A binder for this site has to cover a largely nonpolar, mostly helical surface of leucine, valine, isoleucine and proline while accommodating the charged and polar side chains around it. The target is the Na+-translocating membrane potential-generating system MpsC domain-containing protein from Pleurocapsales, possibly a single domain of it.

Target sequence: MNKKVIRTKEIENLLSQKIRDAYQDRLEHKLDKVSYKLFDHTLVVMLEGITTSPEKVLRNNDRIYLANQVREVIDNVMQSQIQEIIEEVFDIKVVDFLSDTTIDNNLTGAIAIFEFKPNSI

Starting binder: SSRKRAFISFLRFLFEAIARQGNRYFRNDREMEEAMEELLEVFEDYLDDFDDDEYERLVRLKRRAVRRRR

The predicted pose of the binder on its target:
Amino acid sequence: MNKKVIRTKEIENLLSQKIRDAYQDRLEHKLDKVSYKLFDHTLVVMLEGITTSPEKVLRNNDRIYLANQVREVIDNVMQSQIQEIIEEVFDIKVVDFLSDTTIDNNLTGAIAIFEFKPNSI
Amino acid sequence: SSRKRAFISFLRFLFEAIARQGNRYFRNDREMEEAMEELLEVFEDYLDDFDDDEYERLVRLKRRAVRRRR
């Protein structure tokens, strides 16, 4: 196995593990999948299975407006933590960060723009 | 019971976030208070299983969020 391939896999595992841990620690929630793509100064992160069981209870009780407010709170808090994790794993400052959630597809997408082009991956 | 712990953690997470920066998520204090009360109402079946300390913590967080401007 090529050492370059091993480093890339190690970064993938570390990023995924830290993001999964954040959701488990804050919300007691297990994500279905964490994936990413890196190109130039840009990292795209995709989180699948983001809807929590309590949110499903709100929606099943026809409390859709409240469920949407709750999602905004969750996303705002987790956006900050995801950005910190990305900076920690890559050891590069993130100068721009965008994220949003599509409830219908059970998906959160995030885009991080690095100050410098990452050397690894 | 693990489901109940998840719901308690969920409410605590929300109430802490709202108490810290509620204006980011709600138009005014009335809407914020109504949302927090509605959350407690929806999950009231699980509140009987809260220990007294967890319930009191949630109530304190709600009061702090409501009163930070008054």

All structures here are computed, and every verdict on binding comes from a predicted interface, with nothing measured. The binder is a 70-residue minibinder that meets the target with its first two helices. Each mutant is built on, and compared with, the best design so far, called the baseline.

## Mutant 1: Glu41 and Phe43

The variant with glutamine in place of Glu41 and leucine in place of Phe43 is dropped, as it is predicted to bind far worse. In helix 2, Phe43 rests on target Pro54, Val57 and Leu58, while Glu41 only grazes target Arg63. Neither replacement holds a contact. Leucine may be too short to reach the patch, although the two mutations are not separated.

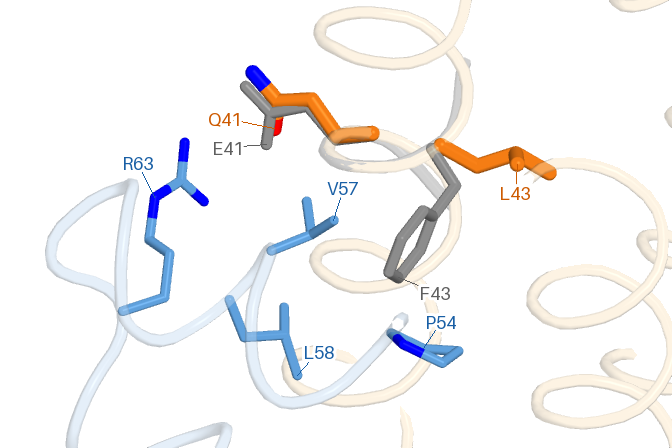
Leucine in place of Phe43 and glutamine in place of Glu41 near target Pro54, Val57, Leu58 and Arg63, with old side chains gray, new ones orange and target residues blue. Each close-up shows one of several predicted models, with close polar atoms joined by dashes; the discussion ignores those that don't recur across predictions.

## Mutant 2: Phe7 and Phe43

With methionine in place of Phe7 and glutamate in place of Phe43, predicted binding is severely impaired. The original rings, from helices 1 and 2, share target Pro54 and Val57, and Phe7 also meets target Ser53. The mutant cannot be placed reliably on the target. Removing both rings and bringing a charge to a nonpolar patch is a plausible cause.

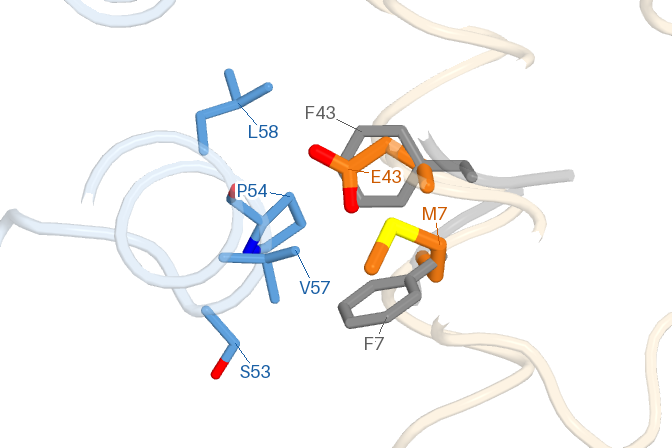
Glutamate in place of Phe43 and methionine in place of Phe7, with target Ser53, Pro54, Val57 and Leu58.

## Mutant 3: Ala6 and Phe10

Leucine in place of Ala6, with alanine in place of Phe10, seems to strongly disfavor the modelled complex. In the baseline, Ala6 lies against target Glu28, and Phe10 covers target Pro54, Glu55 and Val70. No dependable binding mode emerges. Alanine could leave a cavity, leucine could crowd its neighbor, or both.

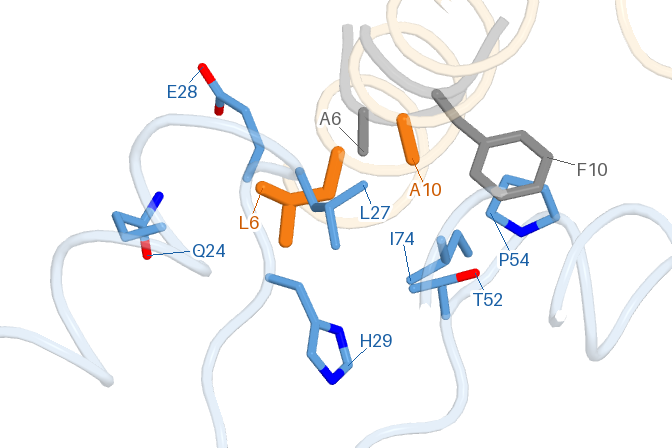
Alanine in place of Phe10 and leucine in place of Ala6, with target residues including Leu27, Glu28, Thr52 and Pro54.

## Mutant 4: Arg3

The variant with phenylalanine in place of Arg3 is predicted to bind worse and is discarded. Arg3, early in helix 1, just brushes target Val57, and the ring finds no lasting partner. The added hydrophobic surface apparently buys no packing, though the contacts say little about the decline.

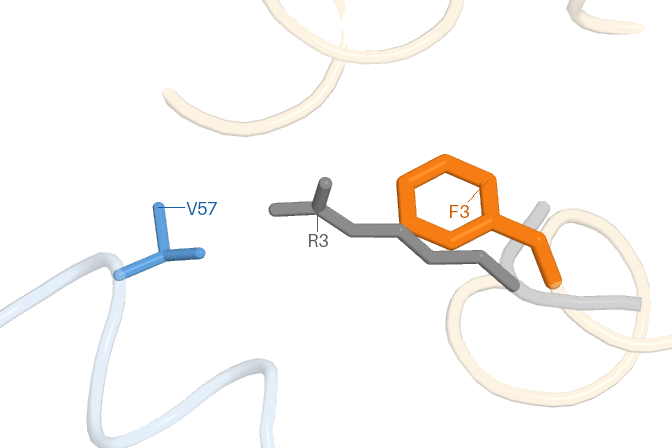
Phenylalanine in place of Arg3, with target Val57.

## Mutant 5: Phe13 and Glu38

Predicted binding falls steeply with leucine in place of Phe13 and arginine in place of Glu38. Phe13 spans target Arg26, Leu27, Ile74, Val77 and Met78. Glu38 lies along target Leu66 and forms a salt bridge with target Arg63. The mutant's placement is uncertain. A smaller hydrophobic anchor and a repulsive arginine pair are both credible causes.

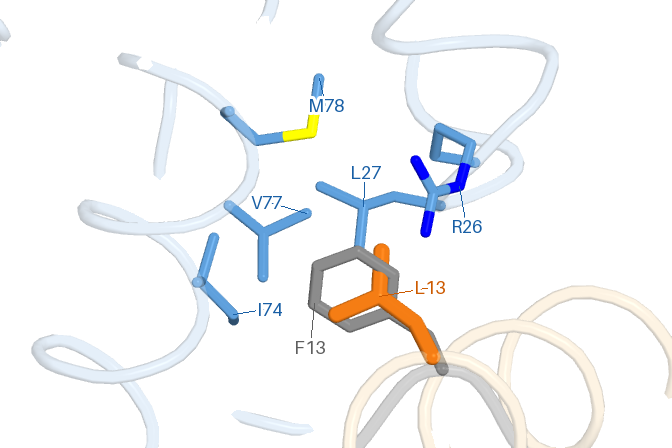
Leucine in place of Phe13, with target Arg26, Leu27, Ile74, Val77 and Met78.

## Mutant 6: Leu14

Relative to the baseline, lysine in place of Leu14 is predicted to strongly disfavor complex formation. Leu14 sits against target Val70 and Val73, whereas the lysine mutant yields no trustworthy complex. The likely reason is the cost of stripping water from a charged amine between valines that cannot compensate it.

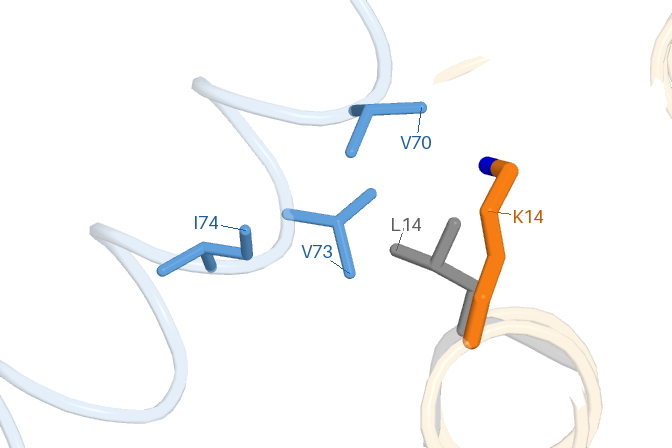
Lysine in place of Leu14, with target Val70, Val73 and Ile74.

## Mutant 7: Phe10

The variant with tryptophan in place of Phe10 is predicted to bind better and becomes the baseline. The indole keeps target Pro54 and Val70, gives up target Glu55, and reaches target Leu27, Thr52 and Ile74. It also donates a hydrogen bond to Thr52, which phenylalanine's ring cannot do. Binder Ile18 now meets target Val73. Fuller packing with a satisfied polar group probably explains the gain.

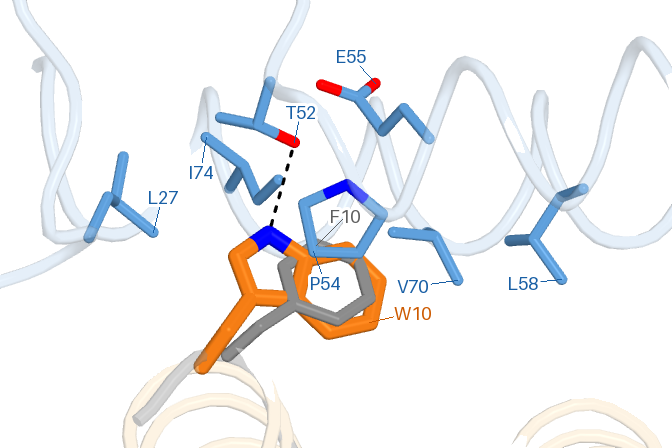
Tryptophan in place of Phe10, with target residues including Leu27, Thr52, Pro54, Val70 and Ile74.

## Mutant 8: Phe43

With tyrosine in place of Phe43, predicted binding is impaired. The new ring has no stable hold on target Pro54, Val57 or Leu58. Binder Trp10 picks up target Glu55, but binder Ala6 leaves target Glu28. Only a hydroxyl has been added, which suggests that this nonpolar patch accommodates its bulk or polarity poorly.

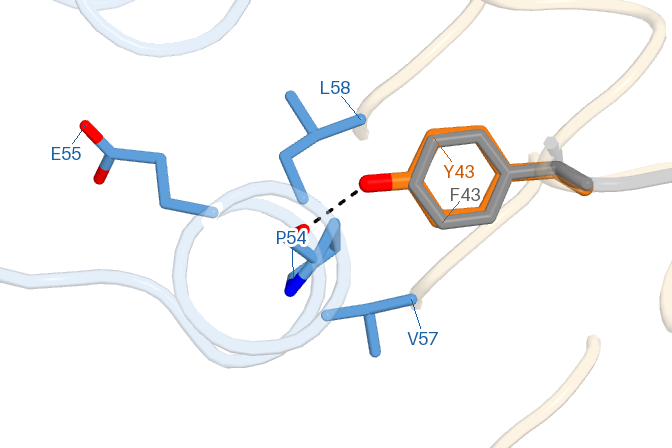
Tyrosine in place of Phe43, with target Pro54, Glu55, Val57 and Leu58.

## Mutant 9: Arg3 and Phe43

Tyrosine in place of Arg3, with leucine in place of Phe43, seems to work heavily against the modelled complex. Position 3 makes no persistent contact before or after, and leucine again fails to engage target Pro54, Val57 and Leu58. Both leucine mutants fare very poorly, which implicates position 43, although neither tests it alone.

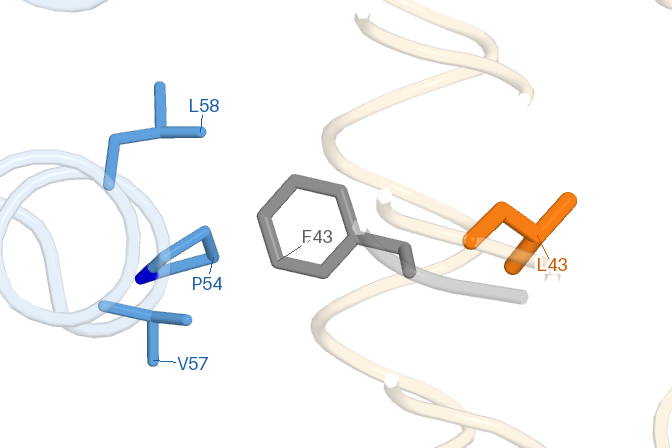
Leucine in place of Phe43, with target Pro54, Val57 and Leu58.

## Mutant 10: Phe7 and Ala35

The variant with isoleucine in place of Phe7 and leucine in place of Ala35 is set aside, with far weaker predicted binding. Leu35 packs against target Leu66 and Gln69, which alanine scarcely reaches, but Ile7 loses target Ser53, Pro54 and Val57. Binder Ala6, Phe26 and Glu31 also lose their respective partners, target Glu28, Gln69 and Tyr65. Binder Ser9 gains a hydrogen bond to target Glu28, and binder Trp10 meets target Glu55. The scattered changes suggest a shifted fit, which either mutation could cause.

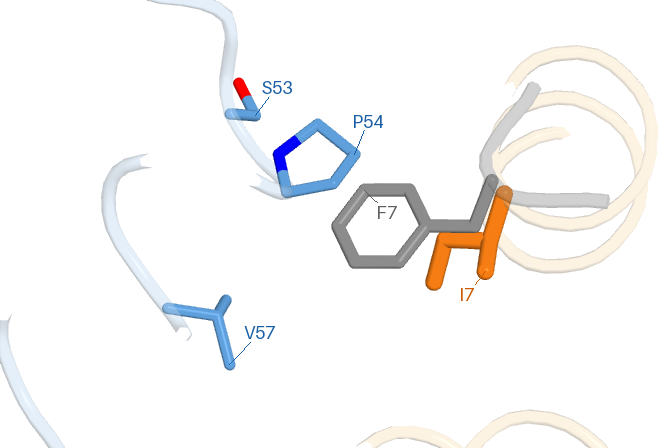
Isoleucine in place of Phe7, with target Ser53, Pro54 and Val57.

## Mutant 11: Arg3 and Arg57

With glutamate in place of Arg3 and serine in place of Arg57, predicted binding is improved, and both mutations enter the baseline. Neither binder position, in helices 1 and 3 respectively, touches the target steadily before or after, so contacts do not explain the gain. The lower positive charge might matter, or glutamate may suit the helix's amino end.

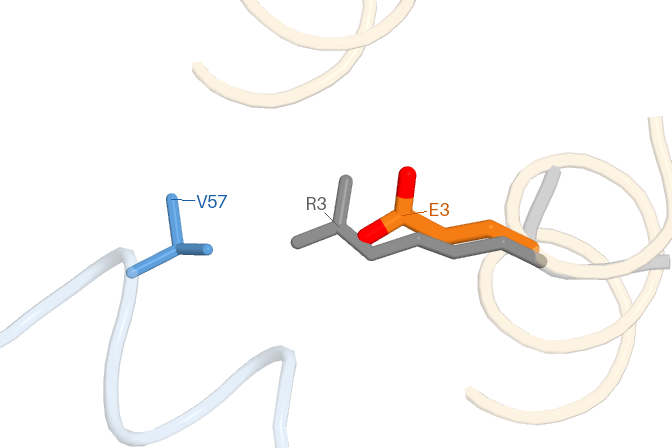
Glutamate in place of Arg3, with target Val57.

## Mutant 12: Ala17 and Tyr25

Leucine in place of Ala17, with isoleucine in place of Tyr25, is predicted to sharply disfavor complex formation. Leu17 presses on target Val73 and Val77, which alanine only skims. Ile25 keeps tyrosine's contacts with target Glu72 and Val73 but loses target Asn76. Binder Glu31 gains a hydrogen bond to target Gln69, while binder Phe13 loses target Ile74 and Val77. Leucine may be displacing Phe13, but the shortened side chain at 25 could also contribute.

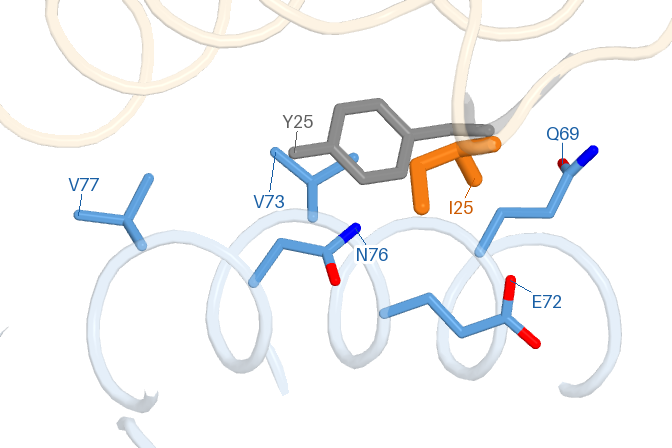
Isoleucine in place of Tyr25, with target Gln69, Glu72, Val73, Asn76 and Val77.

## Mutant 13: Trp10 and Val42

The variant with methionine in place of Trp10 and glutamate in place of Val42 is expected to bind far worse and is not kept. Methionine touches the same residues as tryptophan but lacks the hydrogen bond to target Thr52. Glu42 stays against target Leu58, bonds to target Asn61 and turns valine's contact with target Arg63 into a salt bridge. Elsewhere, binder Phe13 gains packing while binder Ala6, Glu38 and Leu39 lose some. The new polar interactions may not repay the loss of the indole or the partial burial of a carboxylate.

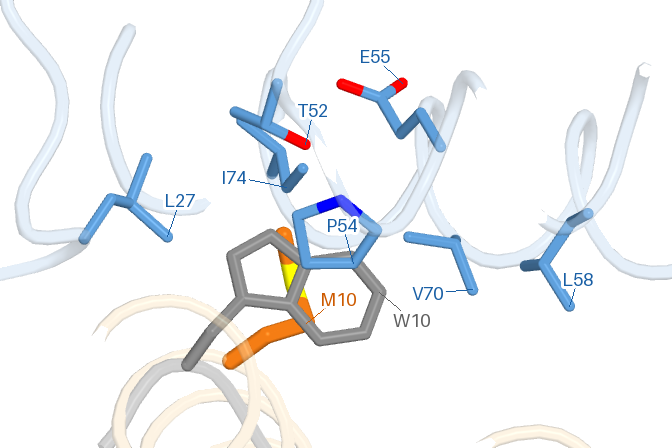
Methionine in place of Trp10, with target residues including Leu27, Thr52, Pro54, Val70 and Ile74.

## Mutant 14: Glu31 and Glu38

Predicted binding is greatly reduced with tyrosine in place of both Glu31 and Glu38. Tyr31 trades a hydrogen bond to target Tyr65 for one to target Gln69 and packs against both. Tyr38 still lies on target Arg63 and Leu66 but cannot form the salt bridge, and binder Val42 loses target Leu58. Aromatic packing appears to be a poor substitute for at least one of these acids.

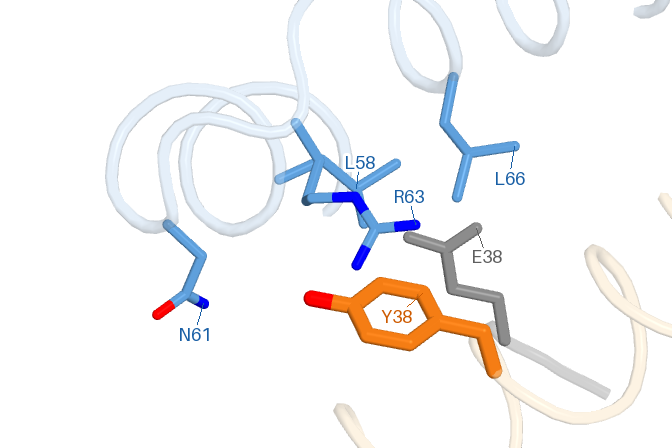
Tyrosine in place of Glu38, with target Leu58, Asn61, Arg63 and Leu66.

## Mutant 15: Gln21 and Asp51

Aspartate in place of Gln21, with threonine in place of Asp51, seems to favor the modelled complex, and the pair is carried forward. Gln21 has no regular partner, and Asp21 only brushes target Asn76. Loop position 51 stays out of contact. Binder Arg20 moves close to target Arg26, a normally unfavorable pairing, so the contacts leave this gain unexplained.

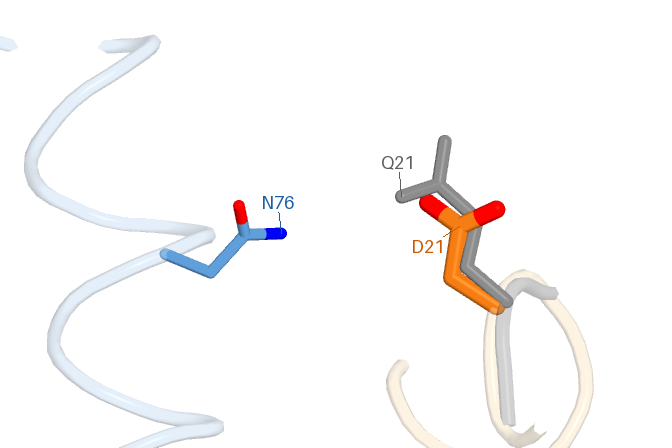
Aspartate in place of Gln21, with target Asn76.

## Mutant 16: Arg24 and Phe43

The variant with asparagine in place of Arg24 and methionine in place of Phe43 is predicted to bind worse and is dropped. The shorter Asn24 loses arginine's hydrogen bond to target Asn76. Methionine preserves contact with target Pro54, Val57 and Leu58, perhaps through its length and flexibility. The cost could lie in the missing bond, the missing ring, or both.

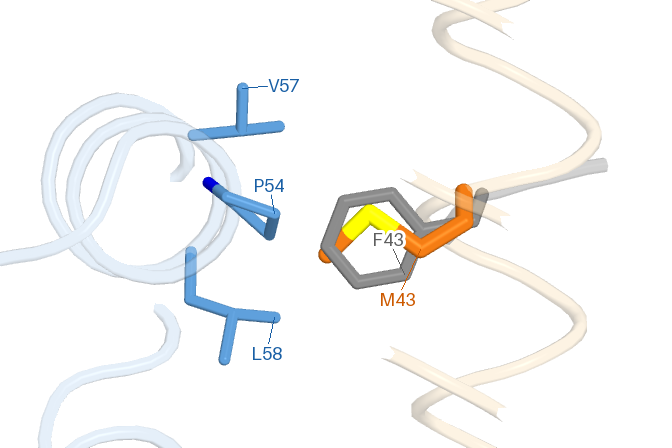
Methionine in place of Phe43, with target Pro54, Val57 and Leu58.

## Mutant 17: Ala17

With tryptophan in place of Ala17, predicted binding is impaired. The indole packs against target Val73 and Val77, and binder Arg20 is no longer close to target Arg26. Both changes look helpful, so the contacts do not account for the result. Together with the leucine mutant, it suggests limited room at this position.

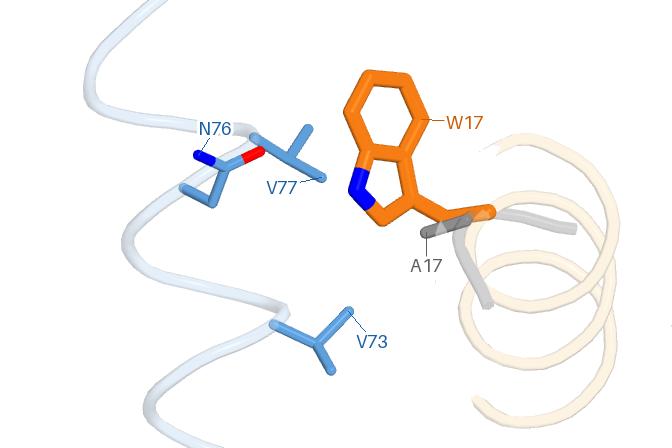
Tryptophan in place of Ala17, with target Val73, Asn76 and Val77.

## What the target asks of a binder

The best design is mutant 15, which has a confidently modelled interface and is predicted to bind far better than the start. It carries Glu3, Trp10, Asp21, Thr51 and Ser57.

Final binder: SSEKRAFISWLRFLFEAIARDGNRYFRNDREMEEAMEELLEVFEDYLDDFTDDEYESLVRLKRRAVRRRR

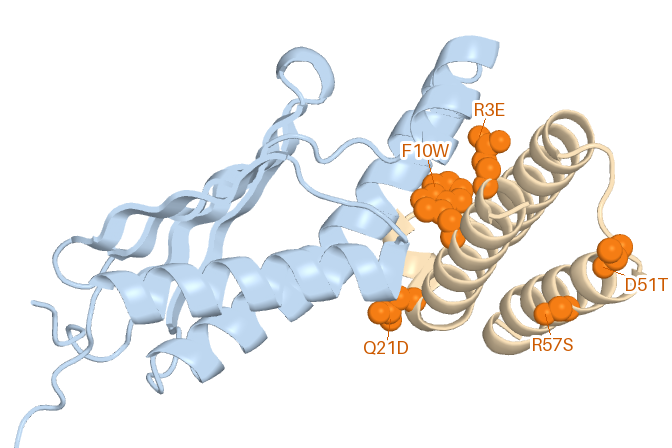
The whole final complex, with the target pale blue, the binder pale orange and side chains that differ from the start as orange spheres.

The predictions favor an aromatic and aliphatic core. Single mutations support tryptophan at binder position 10, packed between target Leu27, Pro54, Val70 and Ile74 and bonded to Thr52. They also favor leucine over lysine at 14, against target Val70 and Val73, and phenylalanine over tyrosine at 43, against target Pro54, Val57 and Leu58. Paired mutations argue less directly for keeping binder Phe7, Phe13, Tyr25 and Val42.

Around the core, the favored design pairs binder Glu38 with target Arg63, binder Glu31 with target Tyr65, and binder Arg24 and Tyr25 with target Asn76, although none of these is tested alone. Surface mutations with little or no contact can also improve the prediction.

The predictions disfavor charges on the nonpolar patches, smaller replacements for the interface rings, bulk at binder position 17 and aromatics at position 3. A new contact is not enough, since several mutants gain one and are still predicted to bind worse.